A site made largely of loops and helix edges poses a mixed chemical problem: a binder must cover nonpolar side chains while finding hydrogen-bond partners for the backbone and polar groups among them. Here that site belonged to a bacterial CMP/dCMP-type deaminase domain-containing protein, and the binder was a nanobody.

Target: MVTLDQDDIRYLRRAIELSRAAKAKGNGAYGAVLVGADGAVLAEAENDQASGHDVTGHAEMNLLRIAGGRFDDRTLAGATVYASAEPCAMCAGAVFWSGVRRLVYALSSERNYGALPRTENELHLGCREVLARGRRGVVVDGPALEDEAEQVFRD

Starting nanobody: QLQLVESGGGLVQAGGSMRLSCAASGTISYYMMGWHRQAPGKQRELVARIASGYINYDDSVKGRFTISRDNTKNTVYLQMNSLKVEDTAVYYCAAWVLGGSLNPNRPDYWGQGTQVTVSS

Predicted starting complex, target first:
Amino acid sequence: MVTLDQDDIRYLRRAIELSRAAKAKGNGAYGAVLVGADGAVLAEAENDQASGHDVTGHAEMNLLRIAGGRFDDRTLAGATVYASAEPCAMCAGAVFWSGVRRLVYALSSERNYGALPRTENELHLGCREVLARGRRGVVVDGPALEDEAEQVFRD
Amino acid sequence: QLQLVESGGGLVQAGGSMRLSCAASGTISYYMMGWHRQAPGKQRELVARIASGYINYDDSVKGRFTISRDNTKNTVYLQMNSLKVEDTAVYYCAAWVLGGSLNPNRPDYWGQGTQVTVSS
Repeated sequence: MVTLDQDDIRYLRRAIELSRAAKAKGNGAYGAVLVGADGAVLAEAENDQASGHDVTGHAEMNLLRIAGGRFDDRTLAGATVYASAEPCAMCAGAVFWSGVRRLVYALSSERNYGALPRTENELHLGCREVLARGRRGVVVDGPALEDEAEQVFRD
Repeated sequence: QLQLVESGGGLVQAGGSMRLSCAASGTISYYMMGWHRQAPGKQRELVARIASGYINYDDSVKGRFTISRDNTKNTVYLQMNSLKVEDTAVYYCAAWVLGGSLNPNRPDYWGQGTQVTVSS
């Protein structure tokens, strides 16, 4: 059972707004937010694969690269990642290595891929499957707000 | 598989105008659409891209070229004005699925290309 409170919903909506901003810049419509144990927004990021010329420039990758350079292990261990869409396997690995213990996402990969035409650029390995292989547990909550997150592709 | 078919290319005098069309076999609102060109001896380069809420042009064509689309006809256009000899190239329609990376150099689909030749 997914247990999201009003703060989780607010942070997910912020990640979705960042996904809209990414699209307005010609990038994939994906955003992410890092929130500390005390509720402070520690970092925000967008997909920048196109504008940044970075094939790995997913919102979560950018987020955790910034956070790893700014915050210590204690801070990251108490933080939560909020993503506008289910992290791919690459980004799930980044969540594990960051030491973050909680991940919340809006649009599931199943729905993301199903809302758009099929391509060979689909990585069908769920973030829960990746994180379950880690020796440190990561709590994963989601999907949530899927209609709002999906609508960004069409706006 | 999305199919893209360009038309409208040909010979034009420098200073003239030409409109290219790209007919898509499916619903273009699911894609970022765009145009690349490849001049003789050069690599293919992005000219323009369009999606809902986004239009971008290469600096070399800004102010002279206009990209547009008609979602009801699944067609993308490139209006090319004030053409220069340097605009001579094969022009390719391209499409990127909106859920993907949108890397300008790695579209999901290409057209076959249409030749544009600008004579002095």

Binding was never measured, and every structure and outcome below was computed. Residues are numbered sequentially along each chain, without an antibody scheme. Each design was made from the reference, the best design up to that point, beginning with the starting nanobody.

## Design 1: V97Y, S101N

In the binder's CDR3, V97 lay against target L116, P117 and T119, and S101 against target Q49. With tyrosine and asparagine there, the design was predicted to bind more weakly and was dropped. No reliable pose emerged to show which swap was responsible.

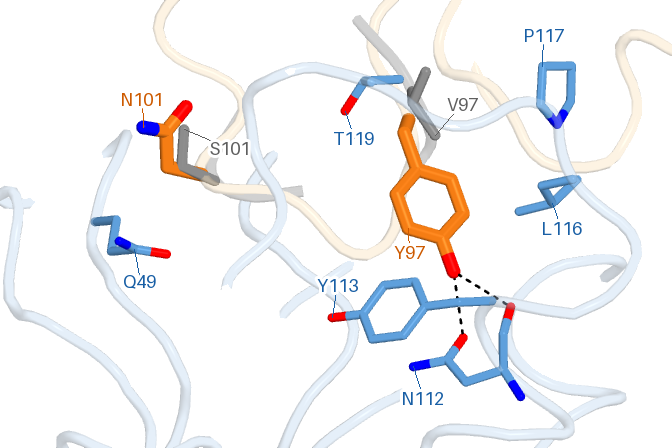
V97Y and S101N near target Q49, L116, P117 and T119, with old side chains gray, new ones orange and target residues blue. Throughout, dashed lines are the polar contacts of just the one model drawn; the description keeps to bonds found in a majority of the models.

## Design 2: S52Y, G53S

In CDR2, S52 hydrogen-bonded to the backbone of target D155, a residue that binder G53 only grazed. Predicted binding weakened, and the reference stood. The pose was uncertain, though larger side chains may have crowded the target's chain end.

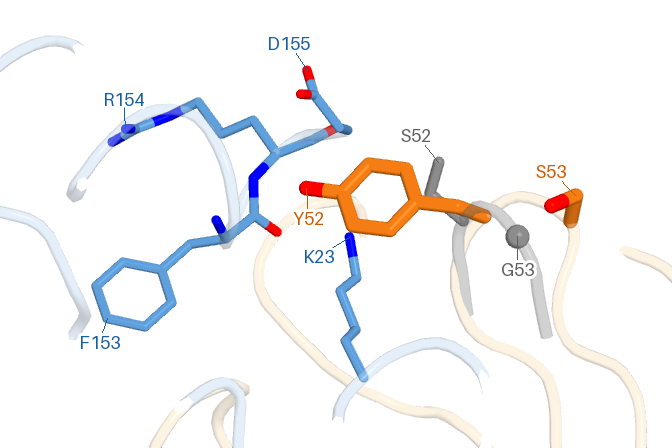
S52Y and G53S laid onto the earlier pose, near target K23, R154 and D155.

## Design 3: S29A, Y54F

Binder S29, in CDR1, had no lasting contact, while Y54 in CDR2 rested on target A24, K25 and G26. Stripped of both hydroxyls, the nanobody was predicted to bind more weakly and was set aside. It could not be placed reliably, leaving the cause open.

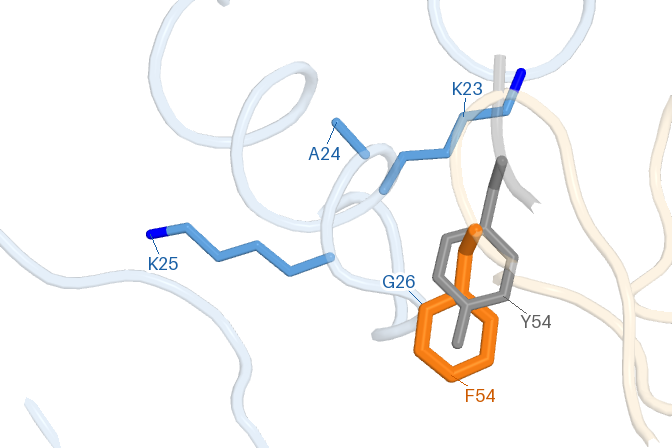
Y54F beside target A24, K25 and G26.

## Design 4: L98I, S101N

In CDR3, L98 brushed target L116 and F153, and S101 leaned on target Q49. This design was predicted to bind more tightly and became the reference.

I98 settled against target L116 and F153 and N101 stayed on target Q49, although binder R49 lost its hydrogen bond to the target G26 backbone. Isoleucine's branching may fit that nonpolar patch better, but neither swap was tested alone.

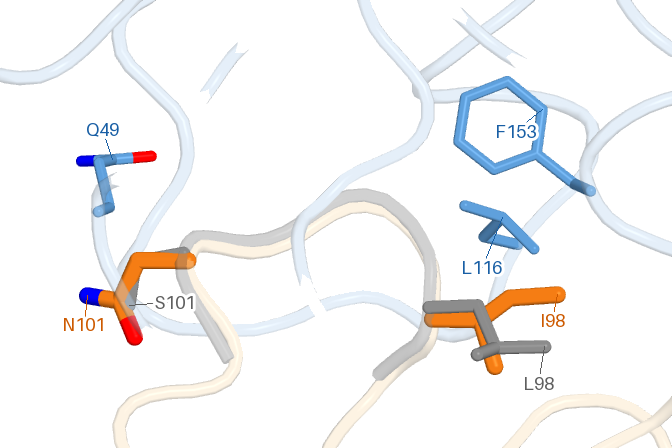
L98I and S101N with target Q49, L116 and F153.

## Design 5: Y30F, G53R, Y54F

Binder Y30 sat on target P117, G53 skimmed target D155, and Y54 covered target A24 to G26. The design was predicted to bind far more weakly and was discarded. With no trustworthy pose, one can only suspect that position 53 needed glycine's size or flexibility, which would also fit design 2.

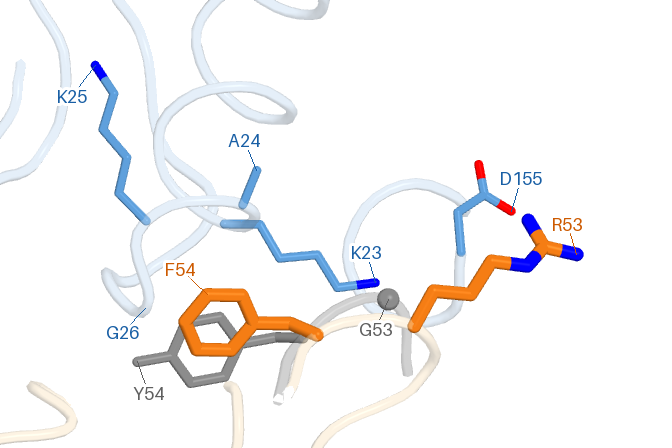
Y54F and G53R laid onto the earlier pose, near target K25, G26 and D155.

## Design 6: Y54F, I98V, Y109L

Binder Y54 contacted target A24 to G26, I98 met target L116 and F153, and Y109 just reached target R118. Modelled binding was weaker, so the reference held.

F54 no longer reached target A24, V98 kept only target F153, and L109 had no regular partner. Trimming these side chains probably cost packing, in unknown shares.

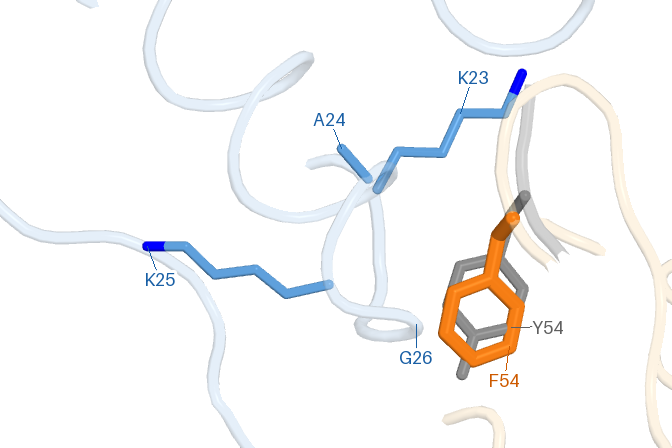
Y54F alongside target K23 to G26.

## Design 7: S52R, I98V, G100E

Binder S52 hydrogen-bonded with target K23, R154 and D155, I98 rested on target L116 and F153, and G100 grazed target G28. The result was predicted to bind much more weakly and was not kept. No dependable pose was found, but long charged side chains may have been hard to fit where serine and glycine had been.

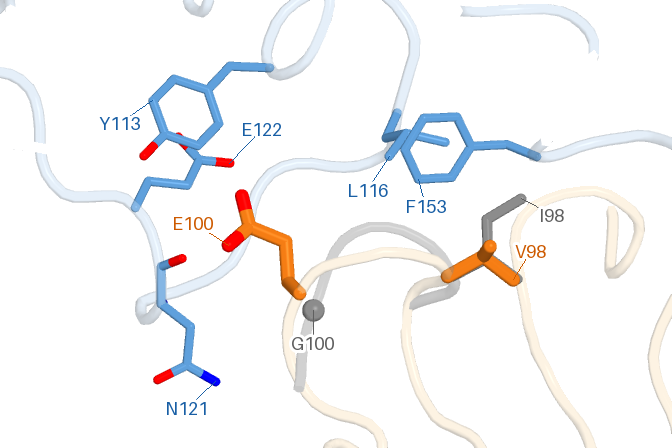
G100E and I98V laid onto the earlier pose, near target Y113, L116, E122 and F153.

## Design 8: S29A, Y54F, N103M

Binder S29 still lacked a partner, Y54 lay on target A24 to G26, and N103 in CDR3 scarcely met target A50. Predicted to bind more tightly, this design became the reference.

M103 spread across target Q49, H53, D54 and V55, F54 kept target K25 and G26, and binder A29 stayed free. Binder Y30 also gained target L116, and D108 hydrogen-bonded to target T119. Methionine's flexible, nonpolar reach is a plausible explanation, since the other swaps fared poorly in design 3, though on a different reference.

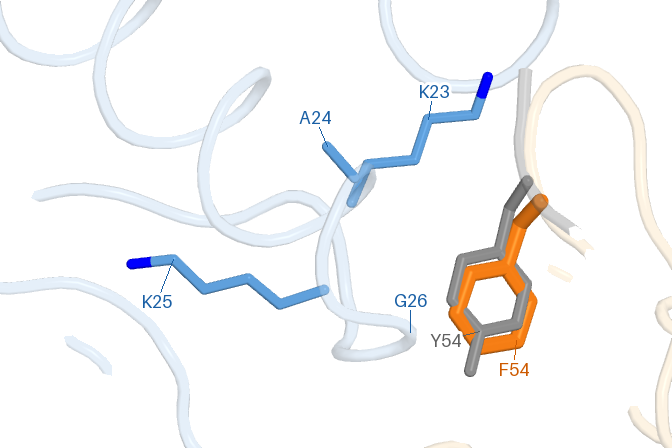
Y54F near target K25 and G26.

## Design 9: A51V, P104L

A51 in CDR2 made no consistent contact, and P104 in CDR3 sat on target A50. The pair was predicted to bind more weakly, leaving the reference unchanged.

V51 brushed target K23 and G26, and L104 stayed on target A50. Binder R49 regained its bond to target G26, while N101 bonded to target Q49 and touched target N121. These added contacts did not explain the decline.

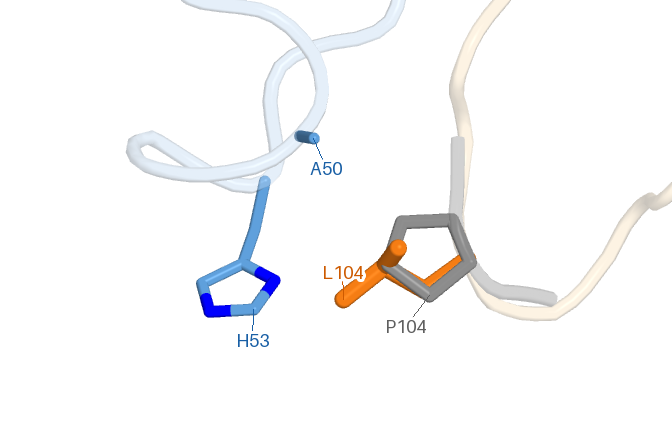
P104L beside target A50 and H53.

## Design 10: V97Y, R106K

Binder V97 lay on target L116, P117 and T119, while R106 skimmed target V55. The design was predicted to bind far more weakly and was dropped.

Y97 hydrogen-bonded to target N112 and met target Y113, L116 and F153, while K106 grazed target N121. Despite other new contacts, binder Y30 and Y31 left target P117, and I98 left target L116. Those losses, or the missing arginine, may have outweighed the gains.

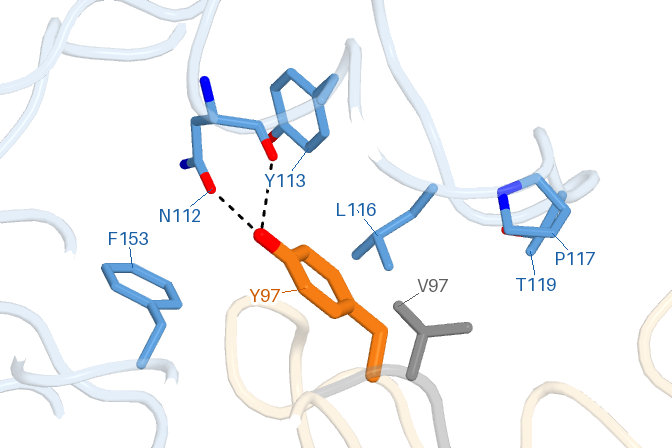
V97Y among target N112, Y113, L116, P117 and F153.

## Design 11: V97Y, P104L

Binder V97 again started on target L116, P117 and T119, with P104 on target A50. This design was predicted to bind about as tightly as the reference, which was retained.

The pose shifted, with Y97 bonding to target N112 and lying against target Y113 and L116, and L104 remaining on target A50. Binder R49 recovered its bond to target G26, but binder Y30 and Y31 came off target P117. Gains and losses seem to have cancelled.

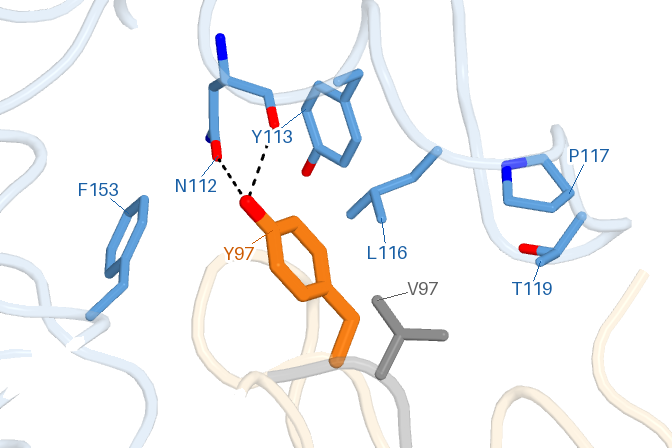
V97Y with target N112, Y113, L116 and P117.

## Design 12: F54A, V97I, M103H

Binder F54 covered target K25 and G26, V97 met target L116, P117 and T119, and M103 spanned target Q49 and H53 to V55. Predicted binding fell sharply, and the swaps were discarded. No pose was credible, though losing an aromatic ring while reshaping other packing residues could have loosened several patches together.

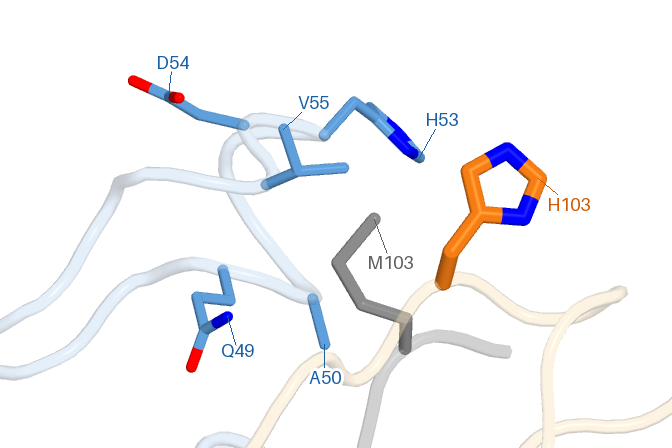
M103H near target Q49, H53, D54 and V55.

## Design 13: A51V, V97Y, P104L

Binder A51 had no stable partner, V97 rested on target L116, P117 and T119, and P104 touched target A50. The combination was predicted to bind more tightly and became the reference.

In a shifted pose, V51 packed against target K23 and L104 kept target A50. Y97 bonded to the side chain and backbone of target N112, with its ring against target Y113, L116 and F153. Binder Y30 and Y31 left target P117, the former moving onto target F153, while binder A29 and R49 gained bonds to the backbones of target D155 and G26, respectively.

Only A51V separated this from design 11, and only V97Y from design 9, so each helped in the presence of the other two swaps. Valine probably supported the orientation that tyrosine encouraged.

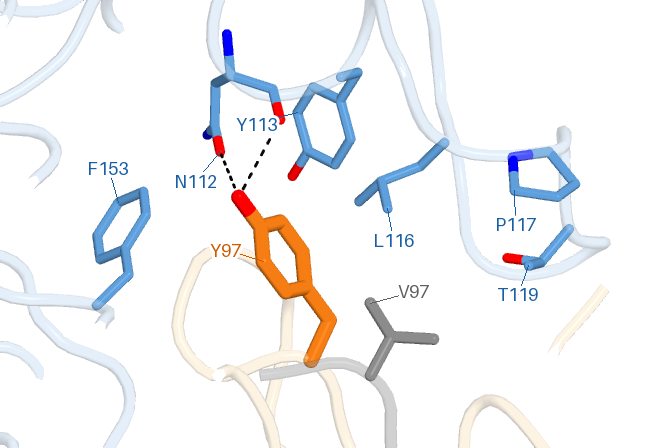
V97Y beside target N112, Y113, L116 and F153.

## Design 14: Y97V, M103N

Binder Y97 engaged target N112, Y113, L116 and F153, and M103 now rested on target V55. With both starting residues restored, the design was predicted to bind far more weakly, and the reference stood.

V97 returned to target L116, P117 and T119, and N103 still touched target V55. CDR1 moved back to target P117, giving up contacts with target F153 and D155. This suggests that tyrosine sustained the newer arrangement, although methionine's loss may also have counted.

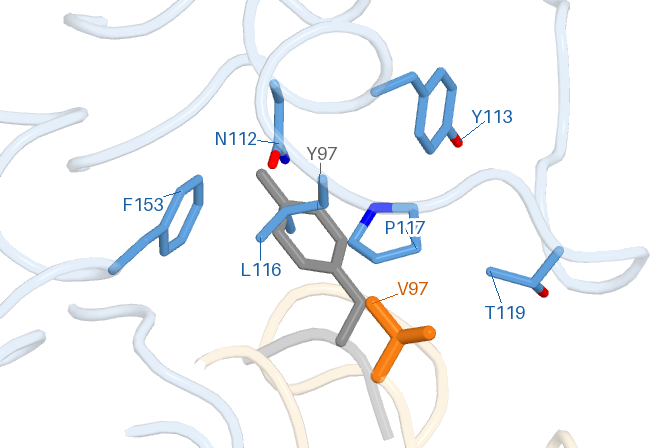
Y97V among target N112, L116, P117 and T119.

## Design 15: Y30H, R49A, S52N

Binder Y30 lay on target F153 and R154, R49 bonded to the target G26 backbone, and S52 bonded to target K23 and D155. The design was predicted to bind much more weakly and was not kept. Its placement was uncertain, but the swaps may have disturbed packing and hydrogen bonding at once.

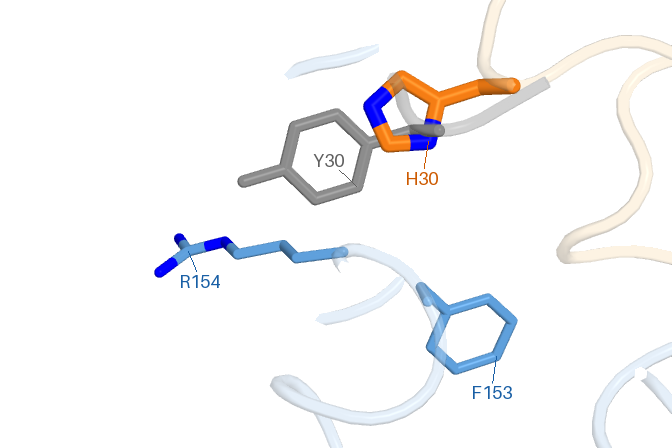
Y30H beside target F153 and R154.

## Design 16: R49Y, G99Y, R106S

Binder R49 bonded to target G26, the G99 backbone to target Y30, N112 and Y113, and R106 to target N121. Far weaker binding was predicted, so the reference remained. There was no reliable pose to inspect. A ring may not fit where glycine approached so closely, but both arginines were also gone.

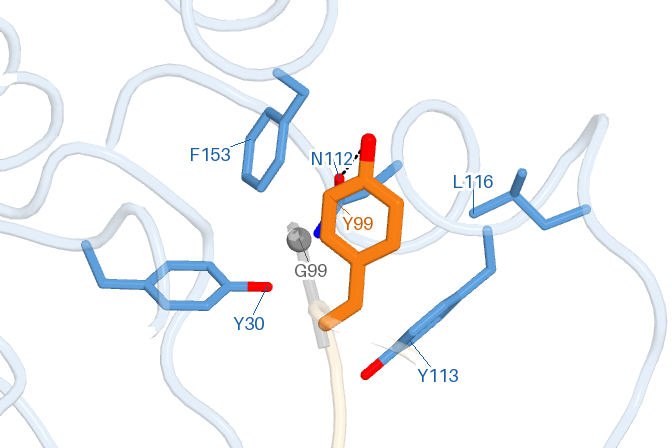
G99Y near target Y30, N112 and Y113.

## What the predictions favored

Design 13 was the best overall, with a confidently modelled interface, and was predicted to bind far more tightly than the start. It carried S29A, A51V, Y54F, V97Y, L98I, S101N, N103M and P104L.

Final nanobody: QLQLVESGGGLVQAGGSMRLSCAASGTIAYYMMGWHRQAPGKQRELVARIVSGFINYDDSVKGRFTISRDNTKNTVYLQMNSLKVEDTAVYYCAAWYIGGNLMLNRPDYWGQGTQVTVSS

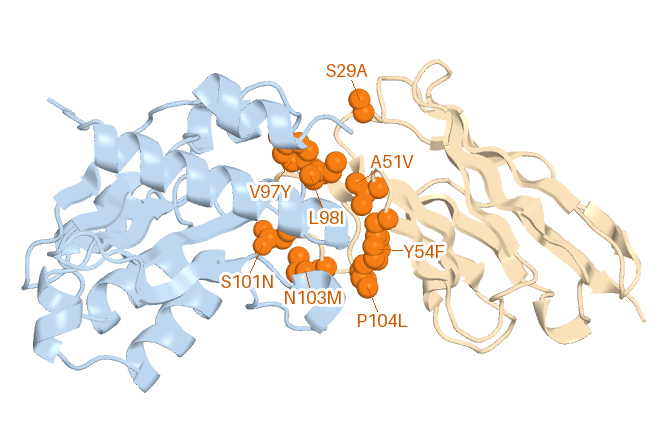
The final complex, with the target pale blue, the binder pale orange and side chains that differ from the start as orange spheres.

CDR3 carried much of the interface. The predictions favored tyrosine at binder position 97, joining nonpolar packing to hydrogen bonds with target N112, but only alongside V51 and L104. Next came isoleucine at 98 against target F153, glycine at 99 for backbone hydrogen bonds, and asparagine at 101 for target Q49 and H58. Nonpolar side chains at 102 to 104 covered target N27, G28, V55 and A50, while binder R106 and D108 bonded to target N121.

Elsewhere, the favored binder had aromatic rings at 30 and 54, arginine at 49 for the target G26 backbone, and a small polar serine at 52. That serine joined binder A29 and framework N71 around target D155, which formed a salt bridge with framework R69.

The predictions disfavored designs that added bulk at binder 52, 53, 99 or 100, shortened I98, removed the ring at 54, or replaced R49 or R106. All were tested in combination with other swaps, so these cautions apply more firmly to the combinations than to any single residue.